Side-chain recognition between a nanobody and a BACK domain protein

The target was a BPM/SPOP BACK domain-containing protein from the PACMAD clade of grasses, and the sequence used may represent a single domain of it.

Target sequence: MERMKVICESILSKKLDVESVAGVLALADQHHCSQLKDACIEFIISSNRLDDVVDSQGYSQLKRTCPTVIVEALERSAKSRKI

Starting nanobody: EVQLLESGGGLVQAGDSLRLSCAASGRTDGIQLVGWFRQAPGKEREFVAAILWRIGDTYYADSVKGRFTISRDNAKNTVYLQMNSLKPEDTAIYYCAALARVRIPGTDEYTSDFYWGQGTQVTVSS

Backbone model:
Amino acid sequence: MERMKVICESILSKKLDVESVAGVLALADQHHCSQLKDACIEFIISSNRLDDVVDSQGYSQLKRTCPTVIVEALERSAKSRKI
Amino acid sequence: EVQLLESGGGLVQAGDSLRLSCAASGRTDGIQLVGWFRQAPGKEREFVAAILWRIGDTYYADSVKGRFTISRDNAKNTVYLQMNSLKPEDTAIYYCAALARVRIPGTDEYTSDFYWGQGTQVTVSS
Repeated sequence: MERMKVICESILSKKLDVESVAGVLALADQHHCSQLKDACIEFIISSNRLDDVVDSQGYSQLKRTCPTVIVEALERSAKSRKI
Repeated sequence: EVQLLESGGGLVQAGDSLRLSCAASGRTDGIQLVGWFRQAPGKEREFVAAILWRIGDTYYADSVKGRFTISRDNAKNTVYLQMNSLKPEDTAIYYCAALARVRIPGTDEYTSDFYWGQGTQVTVSS
């Protein structure tokens, strides 16, 4: 259990990218690594990358295993409305 | 910027159907995702349904799953919410929302931002 926390922290020390972020998000959600999950969501919504992430191979895994995280991303985006 | 215009709300009886429309205009080439939220009096705004603009994947809140269907018409830049088997608990103002790529003013850089329509009232009487 604590080993997964160490693994999540190791992933956080590495640069997220469009090709891997959906897979990392699914892993973070599965293992309750909330800090890594938040980082992945922020990467997707704040850096103009949603379409690119949807095109990645990791997206199909995310949709299959953790579809609720897409809803979470939508809700988070709704709270950051442009003034 | 993106502008969203909802229509199709009204007063109906429990068990009835309604179809809401959300027409997108302005800088629509940057739209990535369109969704519906709703807010009942005295409650927080809650997610209802969403569709990914390019690929058409759909997502639903548990409370509407099986009763509501989100769809899009690419030719009209319009998203629909078909609401079947309506219940009094579905009474709310329904807001269309979009996540879109927008140009940062005065730069060649882009950011993502979330745009809201003005809302359309749906009232379901028992």

All structures and binding effects described here were predicted by computation, and none was measured. Residues are numbered sequentially along each chain, without an antibody numbering scheme.

The starting design lay across a mostly helical surface. In CDR1, Gln32 and Leu33 rested on target Leu50, with Leu33 also reaching target Leu74. In CDR2, Leu52 and Ile55 met target Val54, Arg54 formed salt bridges with target Asp51 and Asp55, and Asp57 paired with target Lys63. Binder Asp57 and Tyr59 both hydrogen-bonded to the target's own Tyr59. In CDR3, Arg101 lay against target Asn48, and Phe114 against target Ser77 and Ala78. Framework residues Phe37, Phe47 and Trp116 covered parts of the target between Val71 and Arg81. This design served as the first lead.

Design 1. Arg54Leu, in CDR2, made predicted affinity fall sharply. The arginine had paired with target Asp51 and Asp55 and hydrogen-bonded to the Asp51 backbone. A leucine side chain can do neither, which probably left this acidic patch without a partner. The variant could not be placed reliably on the target, and the starting design remained the current lead.

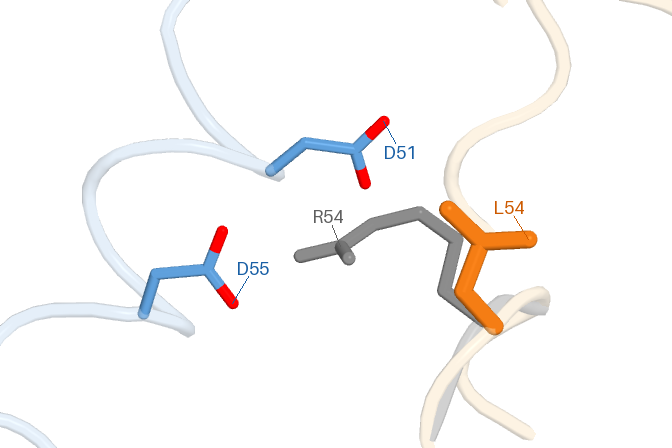
Arg54Leu laid onto the earlier pose near target Asp51 and Asp55, with the old side chain gray, the new one orange and target residues blue. These views use one predicted model apiece and draw its polar contacts as dashes; the discussion ignores those that don't recur across predictions.

Design 2. Arg101Tyr, in CDR3, had a large positive predicted effect. Arginine had touched only target Asn48, whereas the ring lay against both Ser47 and Asn48. Elsewhere, binder Ala50 and Tyr59 gained contact with target Leu74, while binder Asp57 lost its packing against target Lys63. An uncharged, more hydrophobic side chain appeared to suit this loop, where arginine had formed no salt bridge. This design became the current lead.

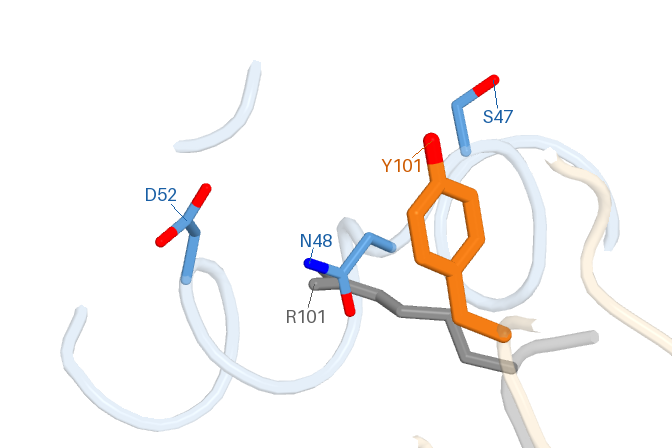
Arg101Tyr with target Ser47, Asn48 and Asp52.

Design 3. Phe114Trp, in CDR3, left predicted affinity about the same. In the current lead, phenylalanine touched target Ser77 and Arg81; tryptophan touched Ser77 and Ala78 and hydrogen-bonded to the Ser77 backbone. Lost contacts between binder Ala50 and target Leu74, and between binder Leu52 and target Tyr59, may have offset that bond. The change was set aside.

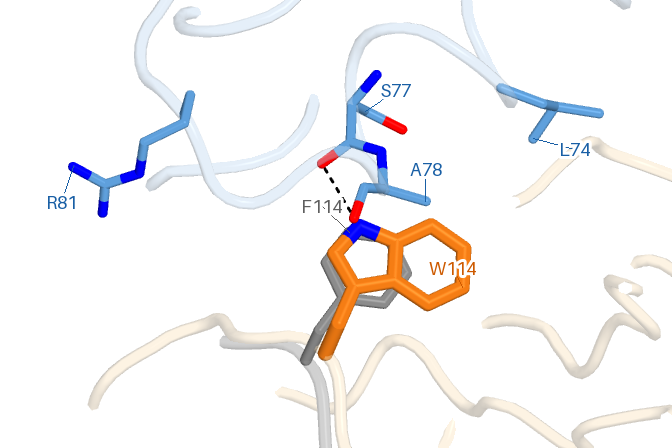
Phe114Trp with target Leu74, Ser77, Ala78 and Arg81.

Design 4. With Phe114Asn, the nanobody was predicted to bind far worse. Asparagine formed hydrogen bonds with target Ser77 and the Leu74 backbone, but the surrounding packing shifted. Binder Phe37 moved from target Ala78 to Leu74 and Glu75, and binder Phe47 and Ala50 lost target Leu74. The new polar bonds apparently could not replace a broad aromatic surface, perhaps because polar groups must give up water to form them. The current lead stood.

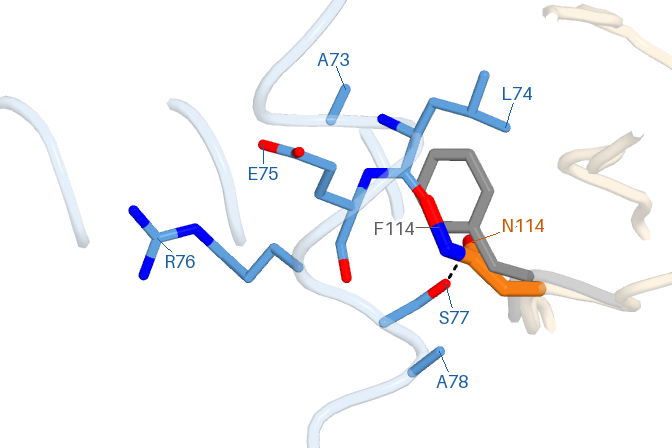
Phe114Asn beside target residues Ala73 to Ala78, with the old binder laid onto the new pose.

Design 5. Ser112Gly, in CDR3, had a strongly negative predicted effect. Serine had touched target Ser46 and hydrogen-bonded to the backbone of target Asn48. Glycine removes the hydroxyl and makes a loop more flexible, and either could explain why no dependable binding arrangement emerged. Serine was retained.

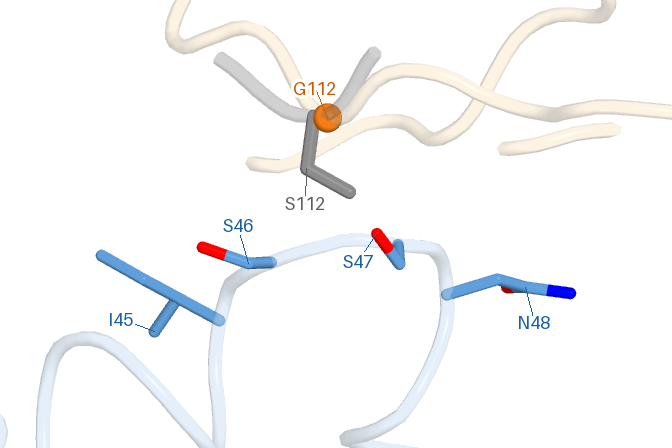
Ser112Gly laid onto the earlier pose, with target Ile45, Ser46, Ser47 and Asn48.

Design 6. Tyr59Asp in CDR2 and Tyr101Gln in CDR3 together lowered predicted affinity greatly. Binder Tyr59 had bonded to target Tyr59 and covered target Ile70, Val71 and Leu74, while binder Tyr101 had covered target Ser47 and Asn48. The variant's placement was uncertain. A carboxylate beside a hydrophobic patch was a plausible cost, but the two changes could not be judged separately. Neither was kept.

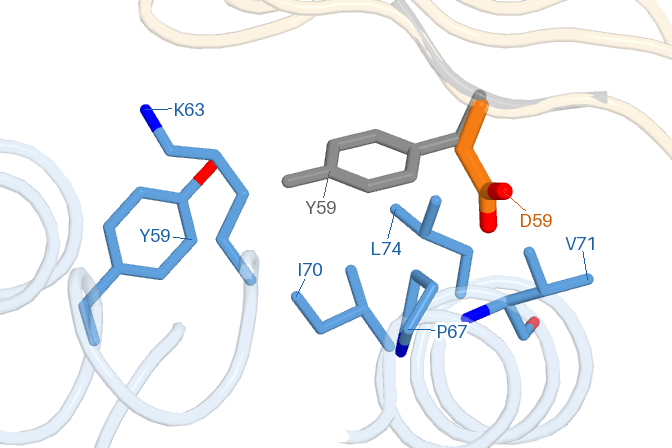
Tyr59Asp laid onto the earlier pose, with target Tyr59, Lys63, Pro67, Ile70, Val71 and Leu74.

Design 7. Leu33Ile in CDR1, combined with Phe114Trp in CDR3, raised predicted affinity. In the current lead, Leu33 touched only target Leu50, whereas isoleucine reached Leu74 as well. Tryptophan lay against target Ser77 and Ala78 and hydrogen-bonded to both the backbone and side chain of Ser77. Binder Ser112 also shifted from target Ser46 to Ile45. Because Phe114Trp alone had been neutral on the same lead, the gain probably depended on the differently branched isoleucine, by itself or in cooperation with tryptophan. Both changes were carried forward.

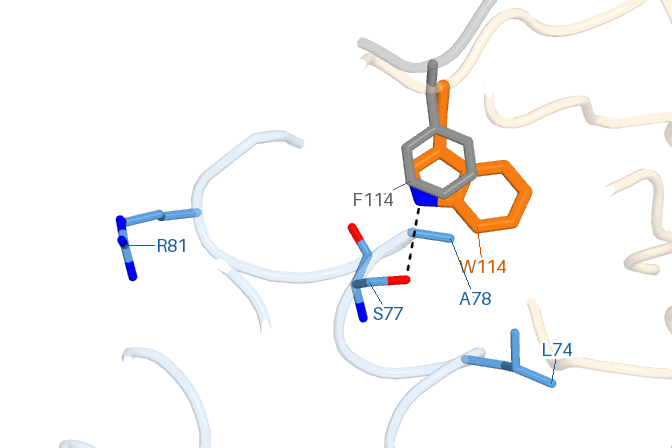
Phe114Trp in the paired design, with target Leu74, Ser77, Ala78 and Arg81.

Design 8. Leu52Phe and Asp57Gly, both in CDR2, gave a design predicted to bind much worse. Leucine had only grazed target Val54 and Tyr59, and phenylalanine settled against Val54 and Leu74. Glycine, however, kept no lasting contact, giving up the aspartate's salt bridge to target Lys63 and hydrogen bond to target Tyr59. That loss may have outweighed the added packing, although the bulkier ring could also have contributed to the fall. The pair was dropped.

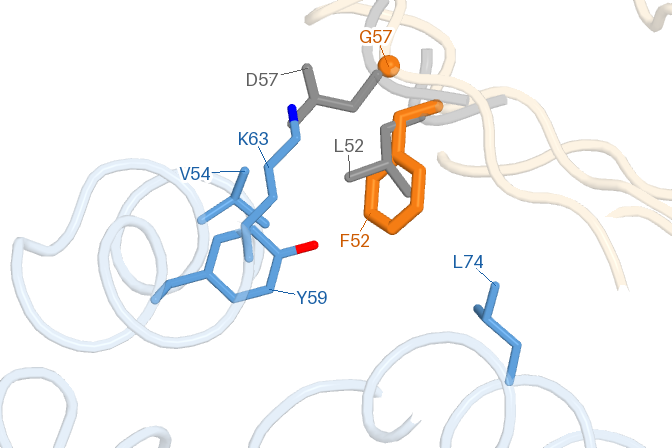
Leu52Phe and Asp57Gly with target Val54, Tyr59, Lys63 and Leu74.

Design 9. The predicted effect of Tyr59Phe, in CDR2, was roughly neutral. Removing the hydroxyl ended the hydrogen bond to target Tyr59, but the ring stayed against target Ile70, Val71 and Leu74 and also met Lys63. This suggested that the ring mattered more than its hydroxyl. The current lead kept tyrosine.

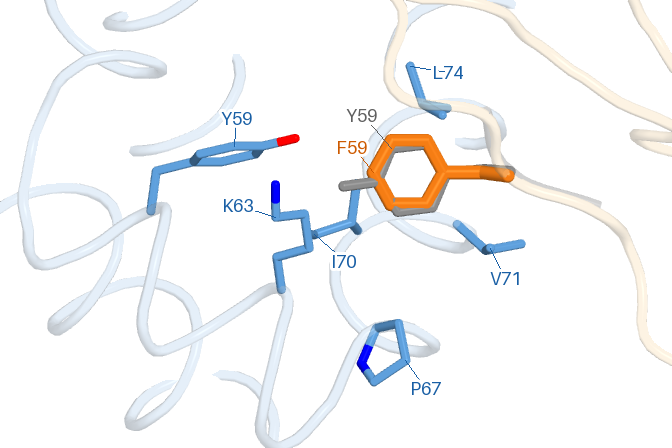
Tyr59Phe with target Tyr59, Lys63, Pro67, Ile70, Val71 and Leu74.

Design 10. With Arg54Tyr in CDR2 and Ser112Arg in CDR3, predicted affinity fell steeply. The first change removed the positive charge facing target Asp51 and Asp55. The second put a long, charged side chain where serine had bonded to the backbone of target Ile45. Either could have disrupted recognition, and no trustworthy model of the complex was available to distinguish them. Both were discarded.

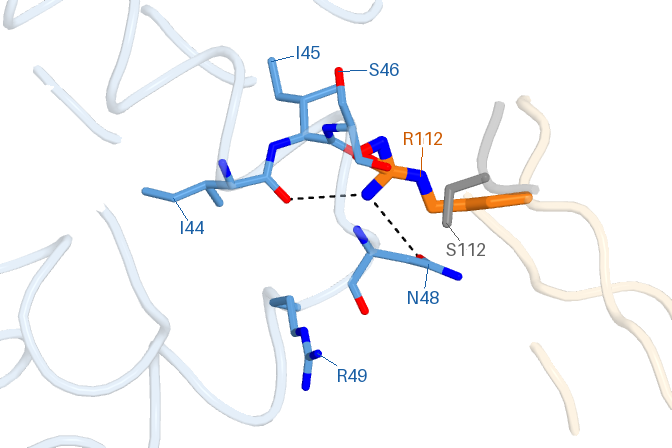
Ser112Arg with target Ile44, Ile45, Ser46, Asn48 and Arg49.

Design 11. Asp57Asn, in CDR2, had a large negative predicted effect. Aspartate had engaged target Tyr59 and Lys63, while the variant found no well-defined position. Asparagine is nearly the same size and can still form hydrogen bonds, so the missing charge opposite target Lys63 was the likeliest cause. Aspartate stayed.

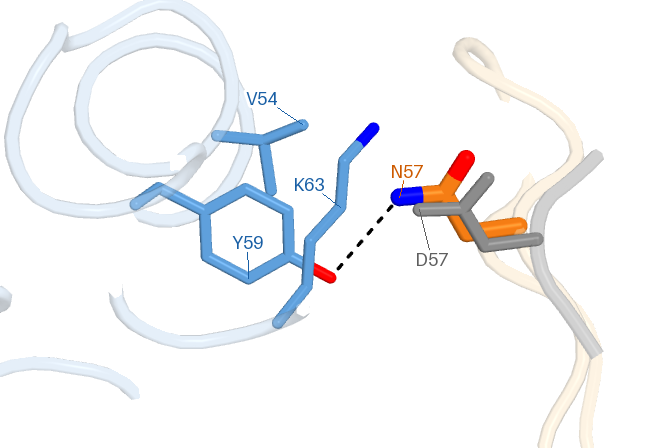
Asp57Asn with target Val54, Tyr59 and Lys63.

Design 12. Asp113Arg, in CDR3, made little difference to predicted binding. Aspartate had only brushed target Lys82, and arginine made similarly faint contact with target Ile83. Tolerance of a charge reversal suggested that this peripheral position contributed little. The current lead was unchanged.

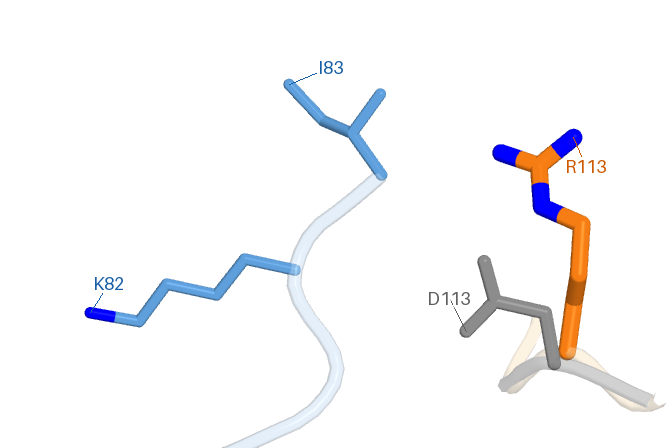
Asp113Arg with target Lys82 and Ile83.

Design 13. The Asp57Tyr design was predicted to bind far worse. A large neutral ring replaced the carboxylate that had met target Tyr59 and Lys63, and the complex could not be modelled with confidence. As with asparagine, loss of the salt bridge was a likely cause, here possibly compounded by crowding. The change was not adopted.

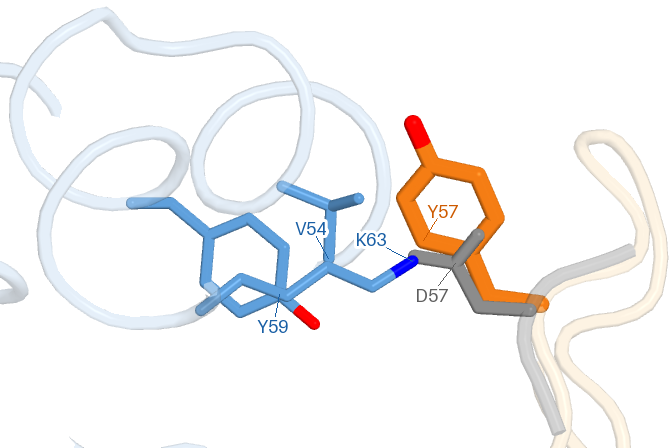
Asp57Tyr with target Val54, Tyr59 and Lys63.

Design 14. With Tyr101Leu, in CDR3, predicted affinity rose. Leucine rested on target Asn48 just as tyrosine had, and binder Gln32 lost a hydrogen bond to that residue, so the contacts did not explain the gain. The position evidently had no need of an aromatic ring. This design became the current lead.

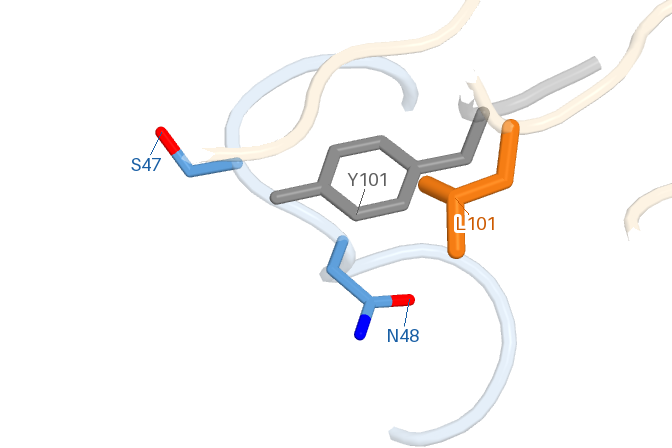
Tyr101Leu with target Ser47 and Asn48.

Design 15. Arg54Phe, in CDR2, caused a large fall in predicted affinity. Phenylalanine could not reproduce the salt bridges to target Asp51 and Asp55, and the variant had no reliable placement. Together with the leucine result, this suggested that nonpolar bulk was no substitute for arginine's charge and hydrogen bonding. Arginine was retained.

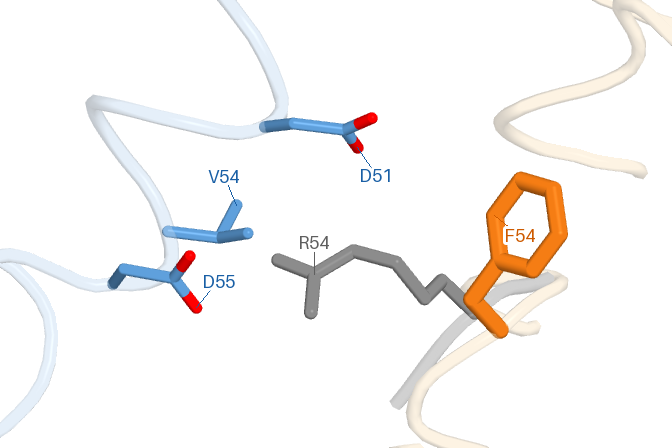
Arg54Phe laid onto the earlier pose, with target Asp51, Val54 and Asp55.

Design 16. For Gln32Tyr, in CDR1, the predicted effect was strongly negative. Tyrosine kept the contact with target Leu50, reached Asp51 and hydrogen-bonded to the Asn48 backbone. Meanwhile, binder Ile33 lost target Leu50, and binder Phe47 and Ser112 lost their hydrogen bonds to target Glu75 and Ile45, respectively. The larger ring seemed to gain local contacts at the expense of the wider fit. The current lead held.

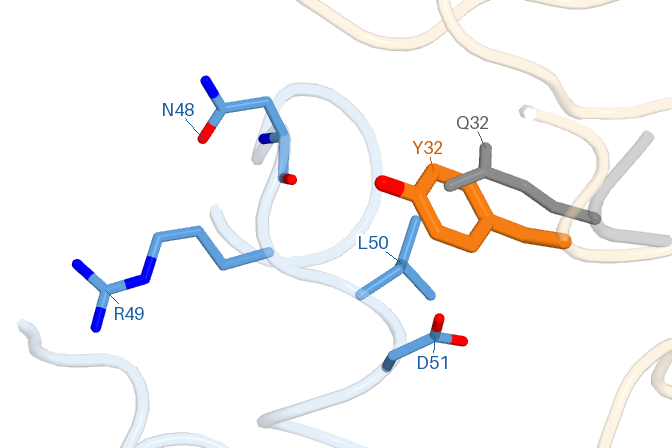
Gln32Tyr with target Asn48, Arg49, Leu50 and Asp51.

Design 17. Leu52Pro, in CDR2, was predicted to make binding much worse. Leucine had rested against target Tyr59, and the variant's position was unresolved. Proline restricts the backbone and lacks an amide hydrogen, so it may have distorted the loop that presented binder Arg54 and Asp57. Leucine was kept.

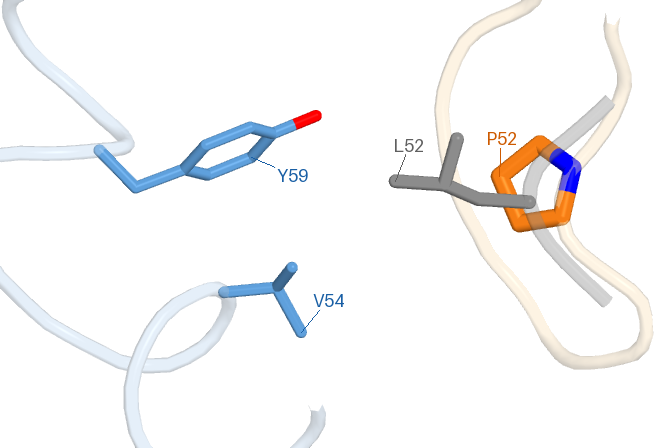
Leu52Pro laid onto the earlier pose, with target Val54 and Tyr59.

The best design overall was design 14, which differed from the start by Leu33Ile, Arg101Leu and Phe114Trp. It was predicted to bind far better than the starting nanobody, and its interface was modelled with confidence.

Final nanobody: EVQLLESGGGLVQAGDSLRLSCAASGRTDGIQIVGWFRQAPGKEREFVAAILWRIGDTYYADSVKGRFTISRDNAKNTVYLQMNSLKPEDTAIYYCAALALVRIPGTDEYTSDWYWGQGTQVTVSS

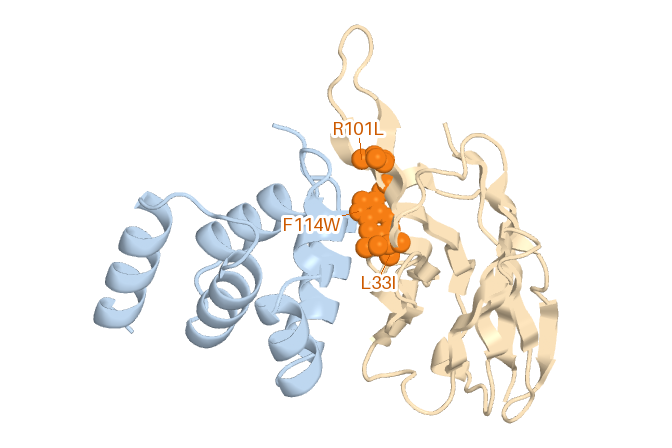
The whole final complex, with the target pale blue, the binder pale orange and the side chains that differ from the start as orange spheres.

Against this target, the predictions favored matched charges in CDR2: binder Arg54 opposite target Asp51 and Asp55, and binder Asp57 opposite target Lys63. They also favored nonpolar cover for the helices, with binder Ile33 on target Leu50 and Leu74, tyrosine or phenylalanine at binder position 59 over target Ile70, Val71 and Leu74, and a large aromatic residue at binder position 114 beside target Ser77. The framework aromatics Phe37, Phe47 and Trp116 completed that surface but were never varied. Around target Ile45 to Asn48, the preferred binder residues were a hydrophobic leucine at 101 and a small, hydrogen-bonding serine at 112.

In the binder, the predictions argued against neutralizing either CDR2 charge, and against proline at 52, glycine at 112, asparagine at 114 and tyrosine at 32. Extra hydrogen bonds alone were a poor guide to predicted affinity, which could fall sharply when they came with disturbed packing elsewhere.